# Designing a minibinder against Alba

A methionine sits on a helix of the DNA/RNA-binding protein Alba, from a Candidatus Bathyarchaeota archaeon, where side chains from two helices of a 92-residue minibinder close around it. This handout follows edits to that binder one step at a time. Every structure and effect described here comes from computation, and nothing has been measured.

Target sequence: MEALGEVFIGKKPAMNYVSAALLQLAEKSKICVKARGRMIAKAVTVAEMIKRFNKNIDVESIKIGSEERTAENAGRTRYVSIIEILLSKKEA

Starting binder sequence: NDVERRVRALIESFERKVAALLREVKDPRLRAYVAEDADQFFRVFRRLFEEIRKASPEEQEKRVKEIEEFIDMSYESLVEMVEEYEEYRRRQ

Here is the predicted structure of the unmutated complex.
Amino acid sequence: MEALGEVFIGKKPAMNYVSAALLQLAEKSKICVKARGRMIAKAVTVAEMIKRFNKNIDVESIKIGSEERTAENAGRTRYVSIIEILLSKKEA
Amino acid sequence: NDVERRVRALIESFERKVAALLREVKDPRLRAYVAEDADQFFRVFRRLFEEIRKASPEEQEKRVKEIEEFIDMSYESLVEMVEEYEEYRRRQ
């Protein structure tokens, strides 16, 4: 039994990520919707759409944070914002 | 019975629309992406349909409306993908 799935939000239309999440939730009890930078708003949209089409799912937790950018030896450290939205089946 | 007939008709309409859309797509990479997303949507449609069949009569009408909306949004997503690609090509 697998417990946790992941969906990383990118440039495809939101429904691609929604459908991927719904398929994973058929086999998994939780799914984490992850996004960086400007994709964060889209992650929230995707999470709400998942709930709309699977009424047994709710947001368990939301984590926000920052990651260092992987490129480069510039003289400055740069950061990108992140979000992780954990969706799980409601308890009976 | 009536619910099954209605949902099957929605899925068949989606199939016909996707086939027509794919005939218009000349780029094989885009055609493959559209087909892949459509297949993923079909898998979700089947799971939602099975949930409707198990639902109480009182809930079935609400759920049929929800799957109809999901199917409509799925098709719009595929059209959007093609239109964004065509806009990109026009700018080159």

The methionine is the target's Met15. Binder helix 2 runs beside it, along target Asn16, Ser19 and Leu23, while binder helix 3 reaches across to target Arg52, Phe53 and Lys55. Each step is compared with the current lead, initially the starting design, and its edits are carried forward only if predicted binding improves.

## The patch around target Met15

What happens when F70Y and E80L are made together? Binder Phe70, on helix 3, rests against target Met15, Leu22 and Phe53, while Glu80, further along that helix, only grazes target Pro13. The predicted effect is strongly negative. Tyr70 keeps those neighbours and hydrogen-bonds to target Ser19, which loses its bond to binder Gln40, and Leu80 settles against Pro13. A hydroxyl may fit poorly in this largely nonpolar patch, but the two edits cannot be judged separately.

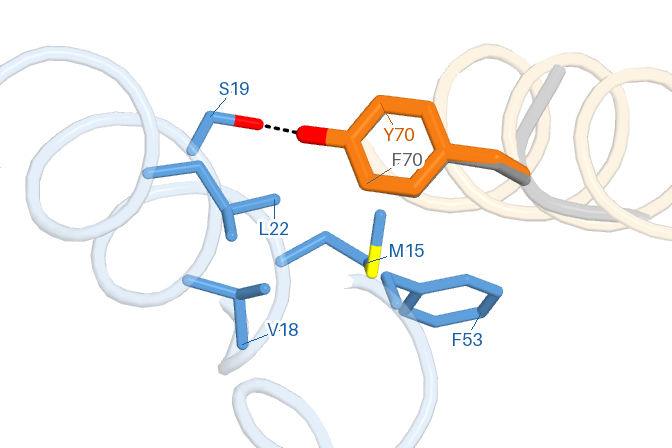
F70Y is shown with the old side chain in gray, the new one in orange, and target Met15, Val18, Ser19, Leu22 and Phe53 in blue. In every panel, a dashed line is a polar contact in that particular model; only those that persist from model to model count as bonds in the text.

How does M73Y fare? Binder Met73, on helix 3, lies against target Met15 and Phe53. The edit is predicted to impair binding. Tyr73 still meets Met15 but exchanges Phe53 for target Met49. A rigid ring probably follows this surface less well than a flexible methionine.

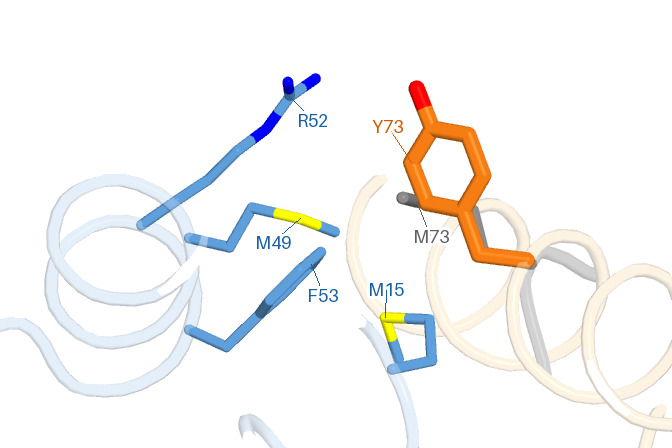
M73Y is shown beside target Met15, Met49, Arg52 and Phe53.

What does F41L do on helix 2? Binder Phe41 covers target Met15 and Ser19. Predicted binding is weaker. Leu41 only brushes Ser19, and binder Val44 loses touch with target Leu22. Leucine is hydrophobic too, but it seems to lack the reach and flat face of the ring.

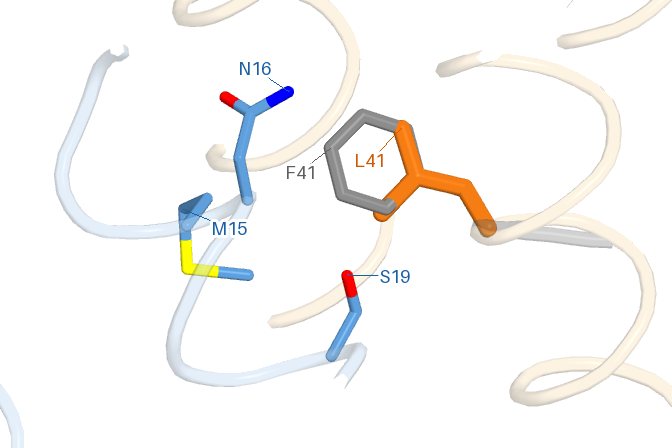
F41L is shown with target Met15, Asn16 and Ser19.

What if F41L is paired with E69D? Binder Phe41 contacts target Met15 and Ser19, and binder Glu69, on helix 3, forms a salt bridge with target Arg52. The pair is predicted to diminish binding. Asp69 preserves the bridge, while Leu41 makes only glancing contact with Met15 and Ser19. Since F41L alone has a similar effect, the missing ring may be explanation enough.

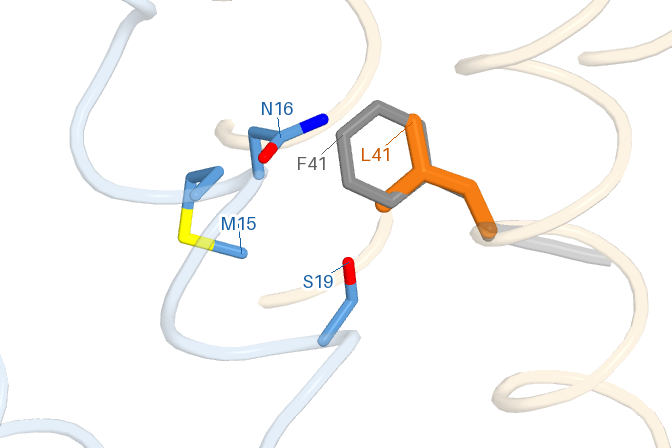
The F41L edit of this pair appears near target Met15, Asn16 and Ser19.

How does E69D combine with F70V? In the current lead, binder Glu69 pairs with target Arg52, and binder Phe70 spans target Met15, Leu22 and Phe53. This step is predicted to be severely damaging. Val70 reaches Met15 and Phe53 but not Leu22, and this time Asp69 has no stable partner. Binder Val44 also leaves Leu22. Shortening two adjacent side chains plausibly leaves the patch underfilled, though the share of each is unknown.

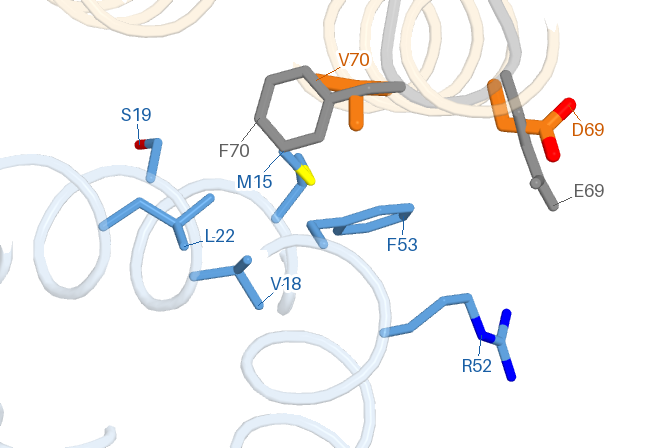
F70V and E69D are shown with target Met15, Val18, Ser19, Leu22, Arg52 and Phe53.

## Binder helix 2 along target Ser19

What follows from Q40W? Binder Gln40 hydrogen-bonds to target Ser19 and the backbone of target Asn16, and lies across target Ser19, Ala20 and Leu23. Predicted binding is much weaker. Trp40 retains all of this except the backbone bond. Binder Arg47 gains a salt bridge to target Glu27, but binder Asp37, Arg43 and Val44 lose contacts with target Lys12, Leu23 and Leu22, respectively. The bulky indole may change how the whole helix sits.

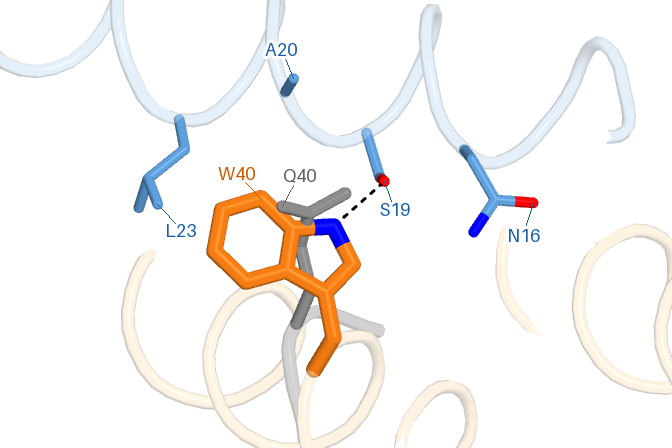
Q40W is shown against target Asn16, Ser19, Ala20 and Leu23.

What is the effect of E36D? Binder Glu36, on helix 2, has no lasting contact with the target. The edit is predicted to be tolerated, with essentially no change, and is not kept. Asp36 finds no partner either, so trimming the side chain while keeping its charge probably leaves the interface undisturbed.

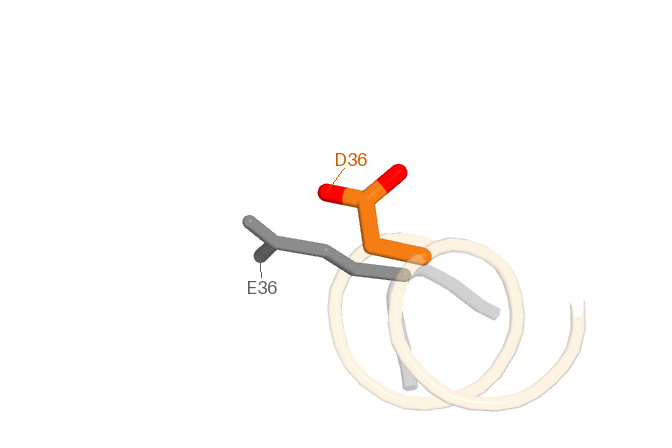
E36D is shown on the binder, with no target residue near enough to draw.

How do Q40R and E80F act together? Binder Gln40 bonds to target Asn16 and Ser19 and touches Ala20 and Leu23, while binder Glu80 skims target Pro13. The predicted effect is negative. Arg40 keeps only Leu23, and Phe80 leans on Pro13. Binder Met73 also parts from target Phe53, and binder Ser77 from target Met15. Poorer coverage by either helix could be responsible.

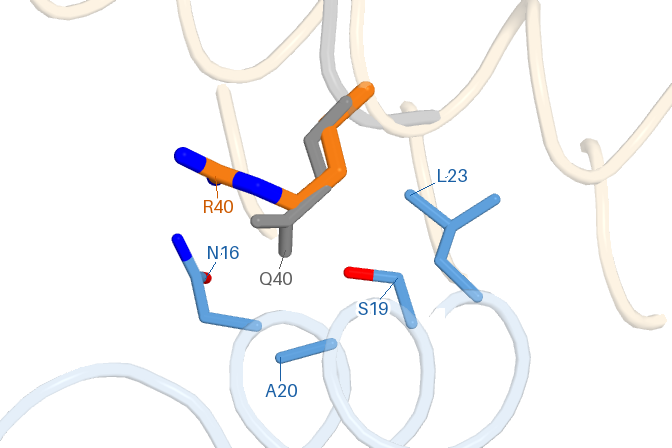
Q40R appears alongside target Asn16, Ser19, Ala20 and Leu23.

## Binder helix 3 beside target Phe53

What does E66L change? Binder Glu66 forms a salt bridge with Lys55, in a target loop. Predicted binding stays about level, so the current lead stands. Leu66 gives up the bridge and touches target Phe53, while binder Val44 loses target Leu22. Exposed salt bridges often contribute little, and the new nonpolar contact may offset what is lost.

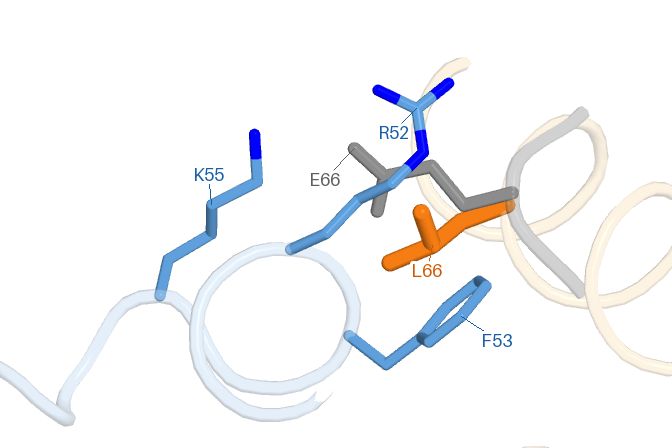
E66L is shown near target Arg52, Phe53 and Lys55.

How does the interface respond to M73F? Binder Met73 touches target Met15 and Phe53. The edit is predicted to diminish binding. Phe73 has the same partners, so the contacts do not explain the result. Taken with M73Y, it suggests that this position suits a slim, flexible chain better than a ring.

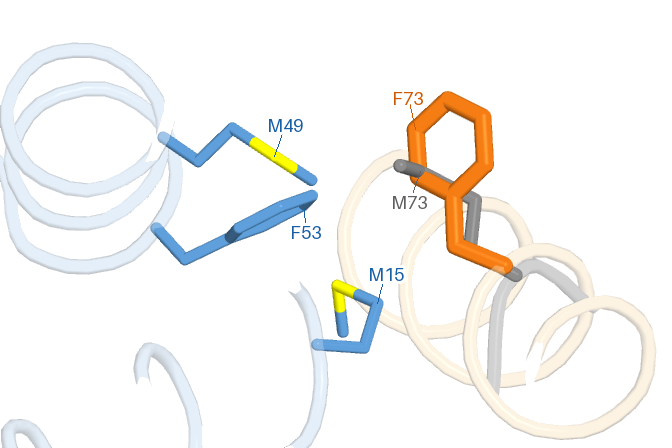
M73F is shown with target Met15, Met49 and Phe53.

## The target surface from Lys12 to Leu23

What comes of F41H? The ring of binder Phe41 lies over target Met15 and Ser19. The predicted effect is neutral, and the edit is not carried forward. His41 stays against Met15 and hydrogen-bonds to Ser19 in place of binder Gln40. Given the result with leucine, a flat ring appears to matter more here than hydrophobicity alone.

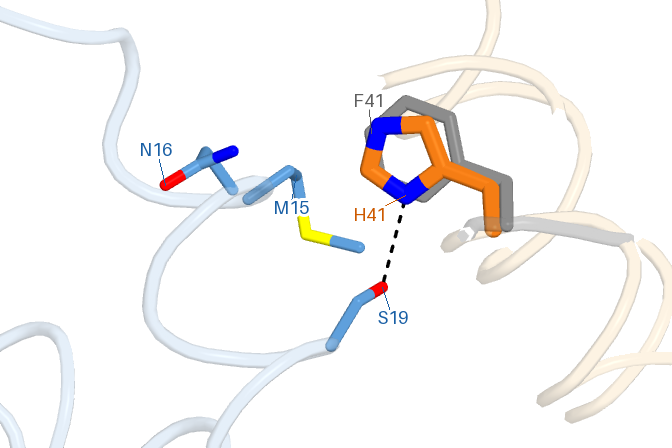
F41H appears next to target Met15, Asn16 and Ser19.

What happens with D37Y and Q40E? Binder Asp37, on helix 2, makes a salt bridge to target Lys12 and a hydrogen bond to target Asn16. Binder Gln40 bonds to Asn16 and Ser19 and covers Ala20 and Leu23 of the target. The pair is predicted to impair binding greatly. Tyr37 bonds to Lys12 and rests against Lys12 and Asn16, but Glu40 hardly reaches Asn16 or Leu23. Burying a charge at position 40 may be costly, although the tyrosine could also contribute.

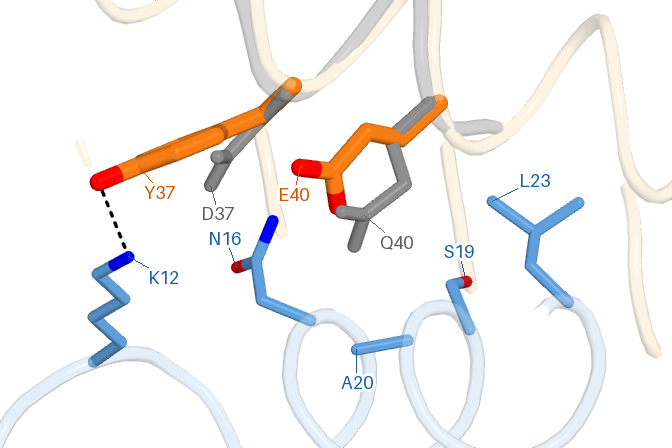
Q40E and D37Y are shown with target Lys12, Asn16, Ser19, Ala20 and Leu23.

How does the larger ring of F70W fare? Binder Phe70 sits among target Met15, Leu22 and Phe53. Predicted binding is weaker. Trp70 keeps these contacts and adds target Val18, but binder Ser77 comes away from Met15, and binder Gln40 loses its bond to target Ser19. The extra bulk probably unsettles its surroundings, so touching more of the target need not mean fitting it better.

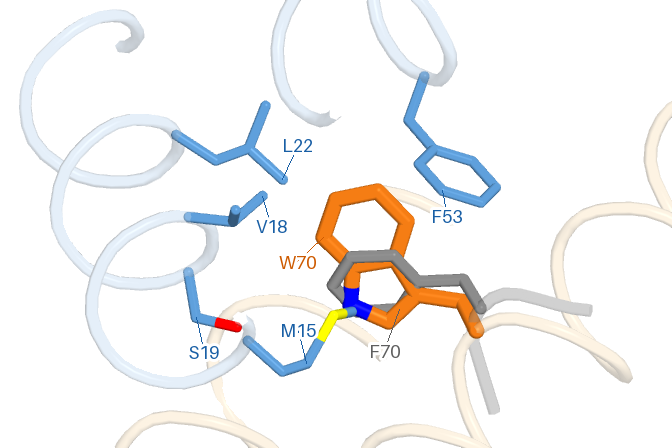
F70W is shown among target Met15, Val18, Ser19, Leu22 and Phe53.

And what does F70D do? It places a short, acidic side chain where binder Phe70 meets target Met15, Leu22 and Phe53. The predicted effect is strongly negative. The binder can no longer be placed reliably on the target, so no new contacts can be described. A likely cause is that aspartate both removes the ring's packing and brings a charge into nonpolar surroundings.

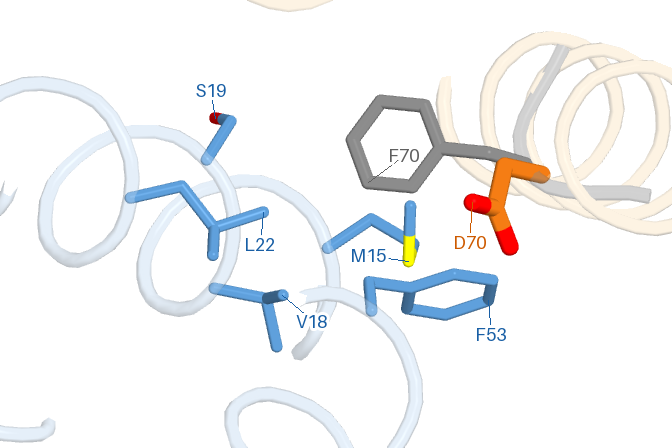
F70D is laid onto the earlier design's pose, beside target Met15, Val18, Ser19, Leu22 and Phe53.

## The rim at target Arg52

What results from E69F? Binder Glu69 pairs its negative charge with target Arg52. The edit is predicted to be damaging. Phe69 lies against target Arg52 and Phe53, but the salt bridge is gone, and binder Val44, Met73 and Ser77 lose target Leu22, Phe53 and Met15, respectively. The new packing apparently does not repay these losses.

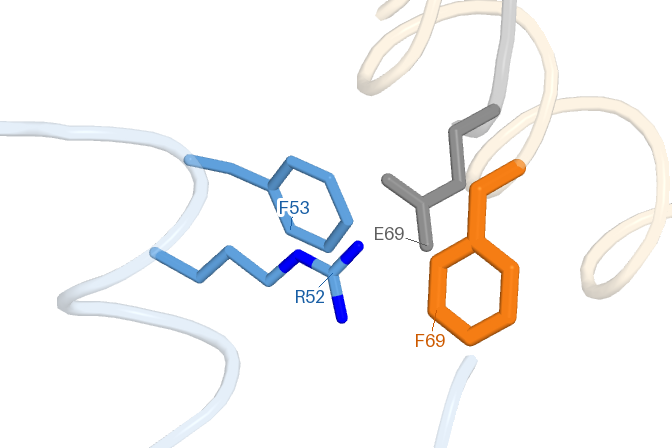
E69F is shown beside target Arg52 and Phe53.

How does E69Y compare with the current lead? Again the residue replaced is binder Glu69, the salt-bridge partner of target Arg52. This edit is predicted to impair binding. Tyr69 contacts target Arg52 and Phe53, while binder Met73 loses Phe53 and binder Val44 loses target Leu22. Both rings seem to sacrifice the charge pair only to compete with Met73 for the same surface.

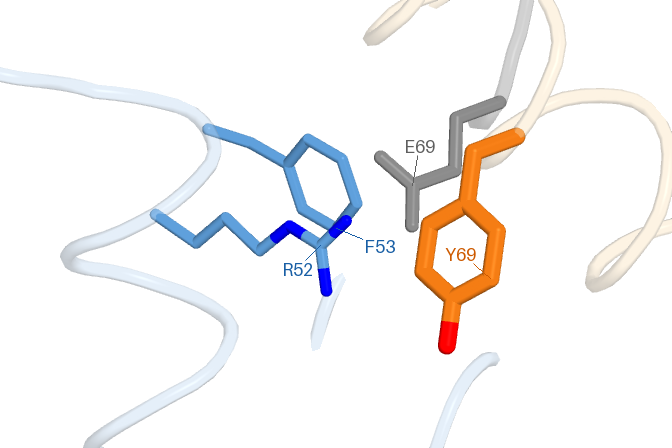
E69Y appears with target Arg52 and Phe53.

## Along the target helix and its neighbouring loop

What do R43Q and S74R do together? Binder Arg43, on helix 2, rests on target Leu23, and binder Ser74, on helix 3, just reaches target Met15. Predicted binding is far weaker. No trustworthy arrangement of the complex emerges, so contacts offer no explanation. A long, charged arginine may crowd the area around Met15, but its effect is not separated from that of R43Q.

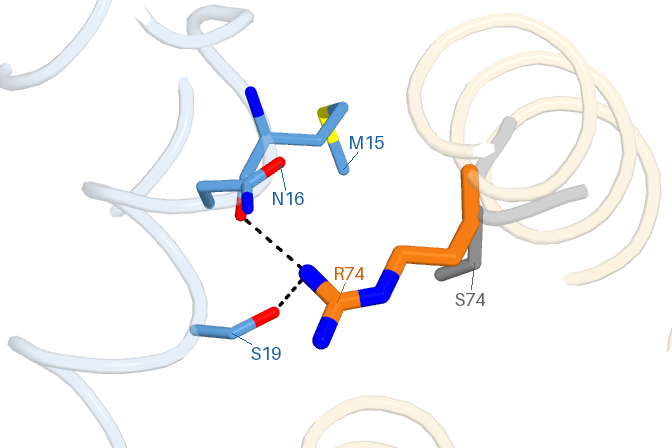
S74R is shown near target Met15, Asn16 and Ser19.

What is the effect of D37S? Binder Asp37 forms a salt bridge with target Lys12 and a hydrogen bond with target Asn16. The edit is predicted to boost binding, and this variant becomes the current lead. Ser37 keeps the hydrogen bond and gives up the bridge. Binder Tyr33 now lies against Lys12, binder Phe41 against Asn16, and binder Ser77 against target Pro13. A small, neutral side chain may let its neighbours settle closer, though these added contacts also occur in variants that fare worse.

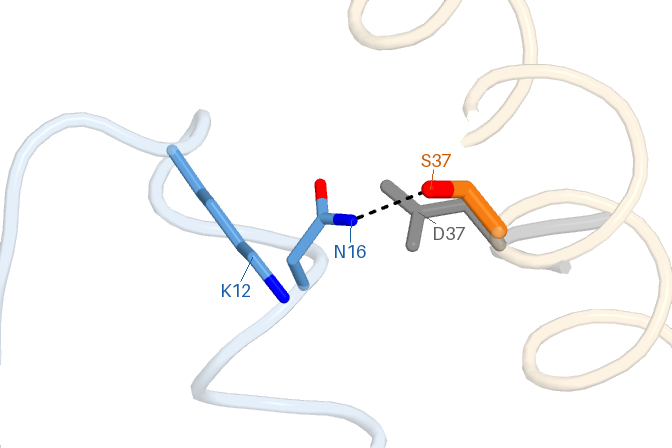
D37S is shown with target Lys12 and Asn16.

With Ser37 in the binder, how do Q40L and R47L fare? Binder Gln40 bonds to target Asn16 and Ser19 and covers Ser19, Ala20 and Leu23, while binder Arg47, further along helix 2, touches target Ala26. The pair is predicted to improve binding, and both edits join the current lead. Leu40 rests on Asn16 and Ser19 without hydrogen bonds, and Leu47 keeps the contact with Ala26. Leucines may be cheaper to bury than the polar residues they replace, but neither edit can be credited alone.

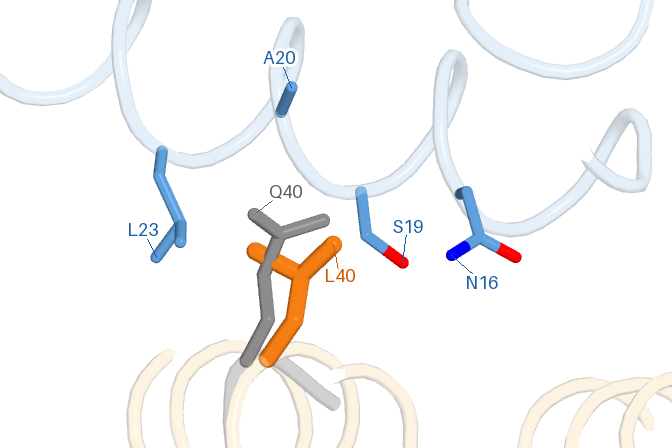
Q40L is shown beside target Asn16, Ser19, Ala20 and Leu23.

## The interface as a whole

The best design overall carries D37S, Q40L and R47L. Its predicted binding is stronger than that of the starting design, and its interface is modelled with confidence.

Final binder sequence: NDVERRVRALIESFERKVAALLREVKDPRLRAYVAESADLFFRVFRLLFEEIRKASPEEQEKRVKEIEEFIDMSYESLVEMVEEYEEYRRRQ

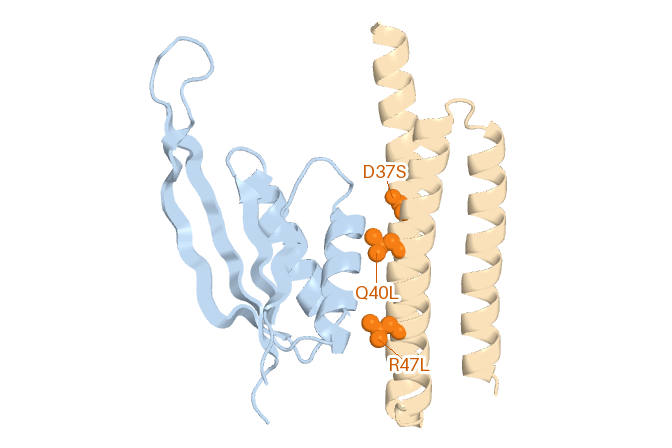
The whole final complex shows the target in pale blue and the binder in pale orange, with the side chains changed by D37S, Q40L and R47L as orange spheres.

The predictions favor a binder that fits closely around target Met15, with binder Phe41, Phe70 and Met73 at the centre. Position 70 does best with phenylalanine, which also reaches target Leu22 and Phe53. Tryptophan and aspartate fare worse there, as do the pairs containing tyrosine or valine. Position 41 suits a flat ring, either phenylalanine or histidine, whereas position 73 prefers methionine to the aromatic residues tried.

Along binder helix 2, the predictions favor a small, neutral residue at 37 that can hydrogen-bond to target Asn16, together with the pair of leucines at 40 and 47. At the rim, binder Glu69 facing target Arg52 is preferred to an aromatic ring, while the salt bridge from binder position 66 can be traded for a leucine contact. The changes to avoid are extra bulk at 70 or 73, charge at 70, leucine at 41 and tryptophan at 40. Paired edits also caution, less directly, against charged residues at 40 and arginine at 74.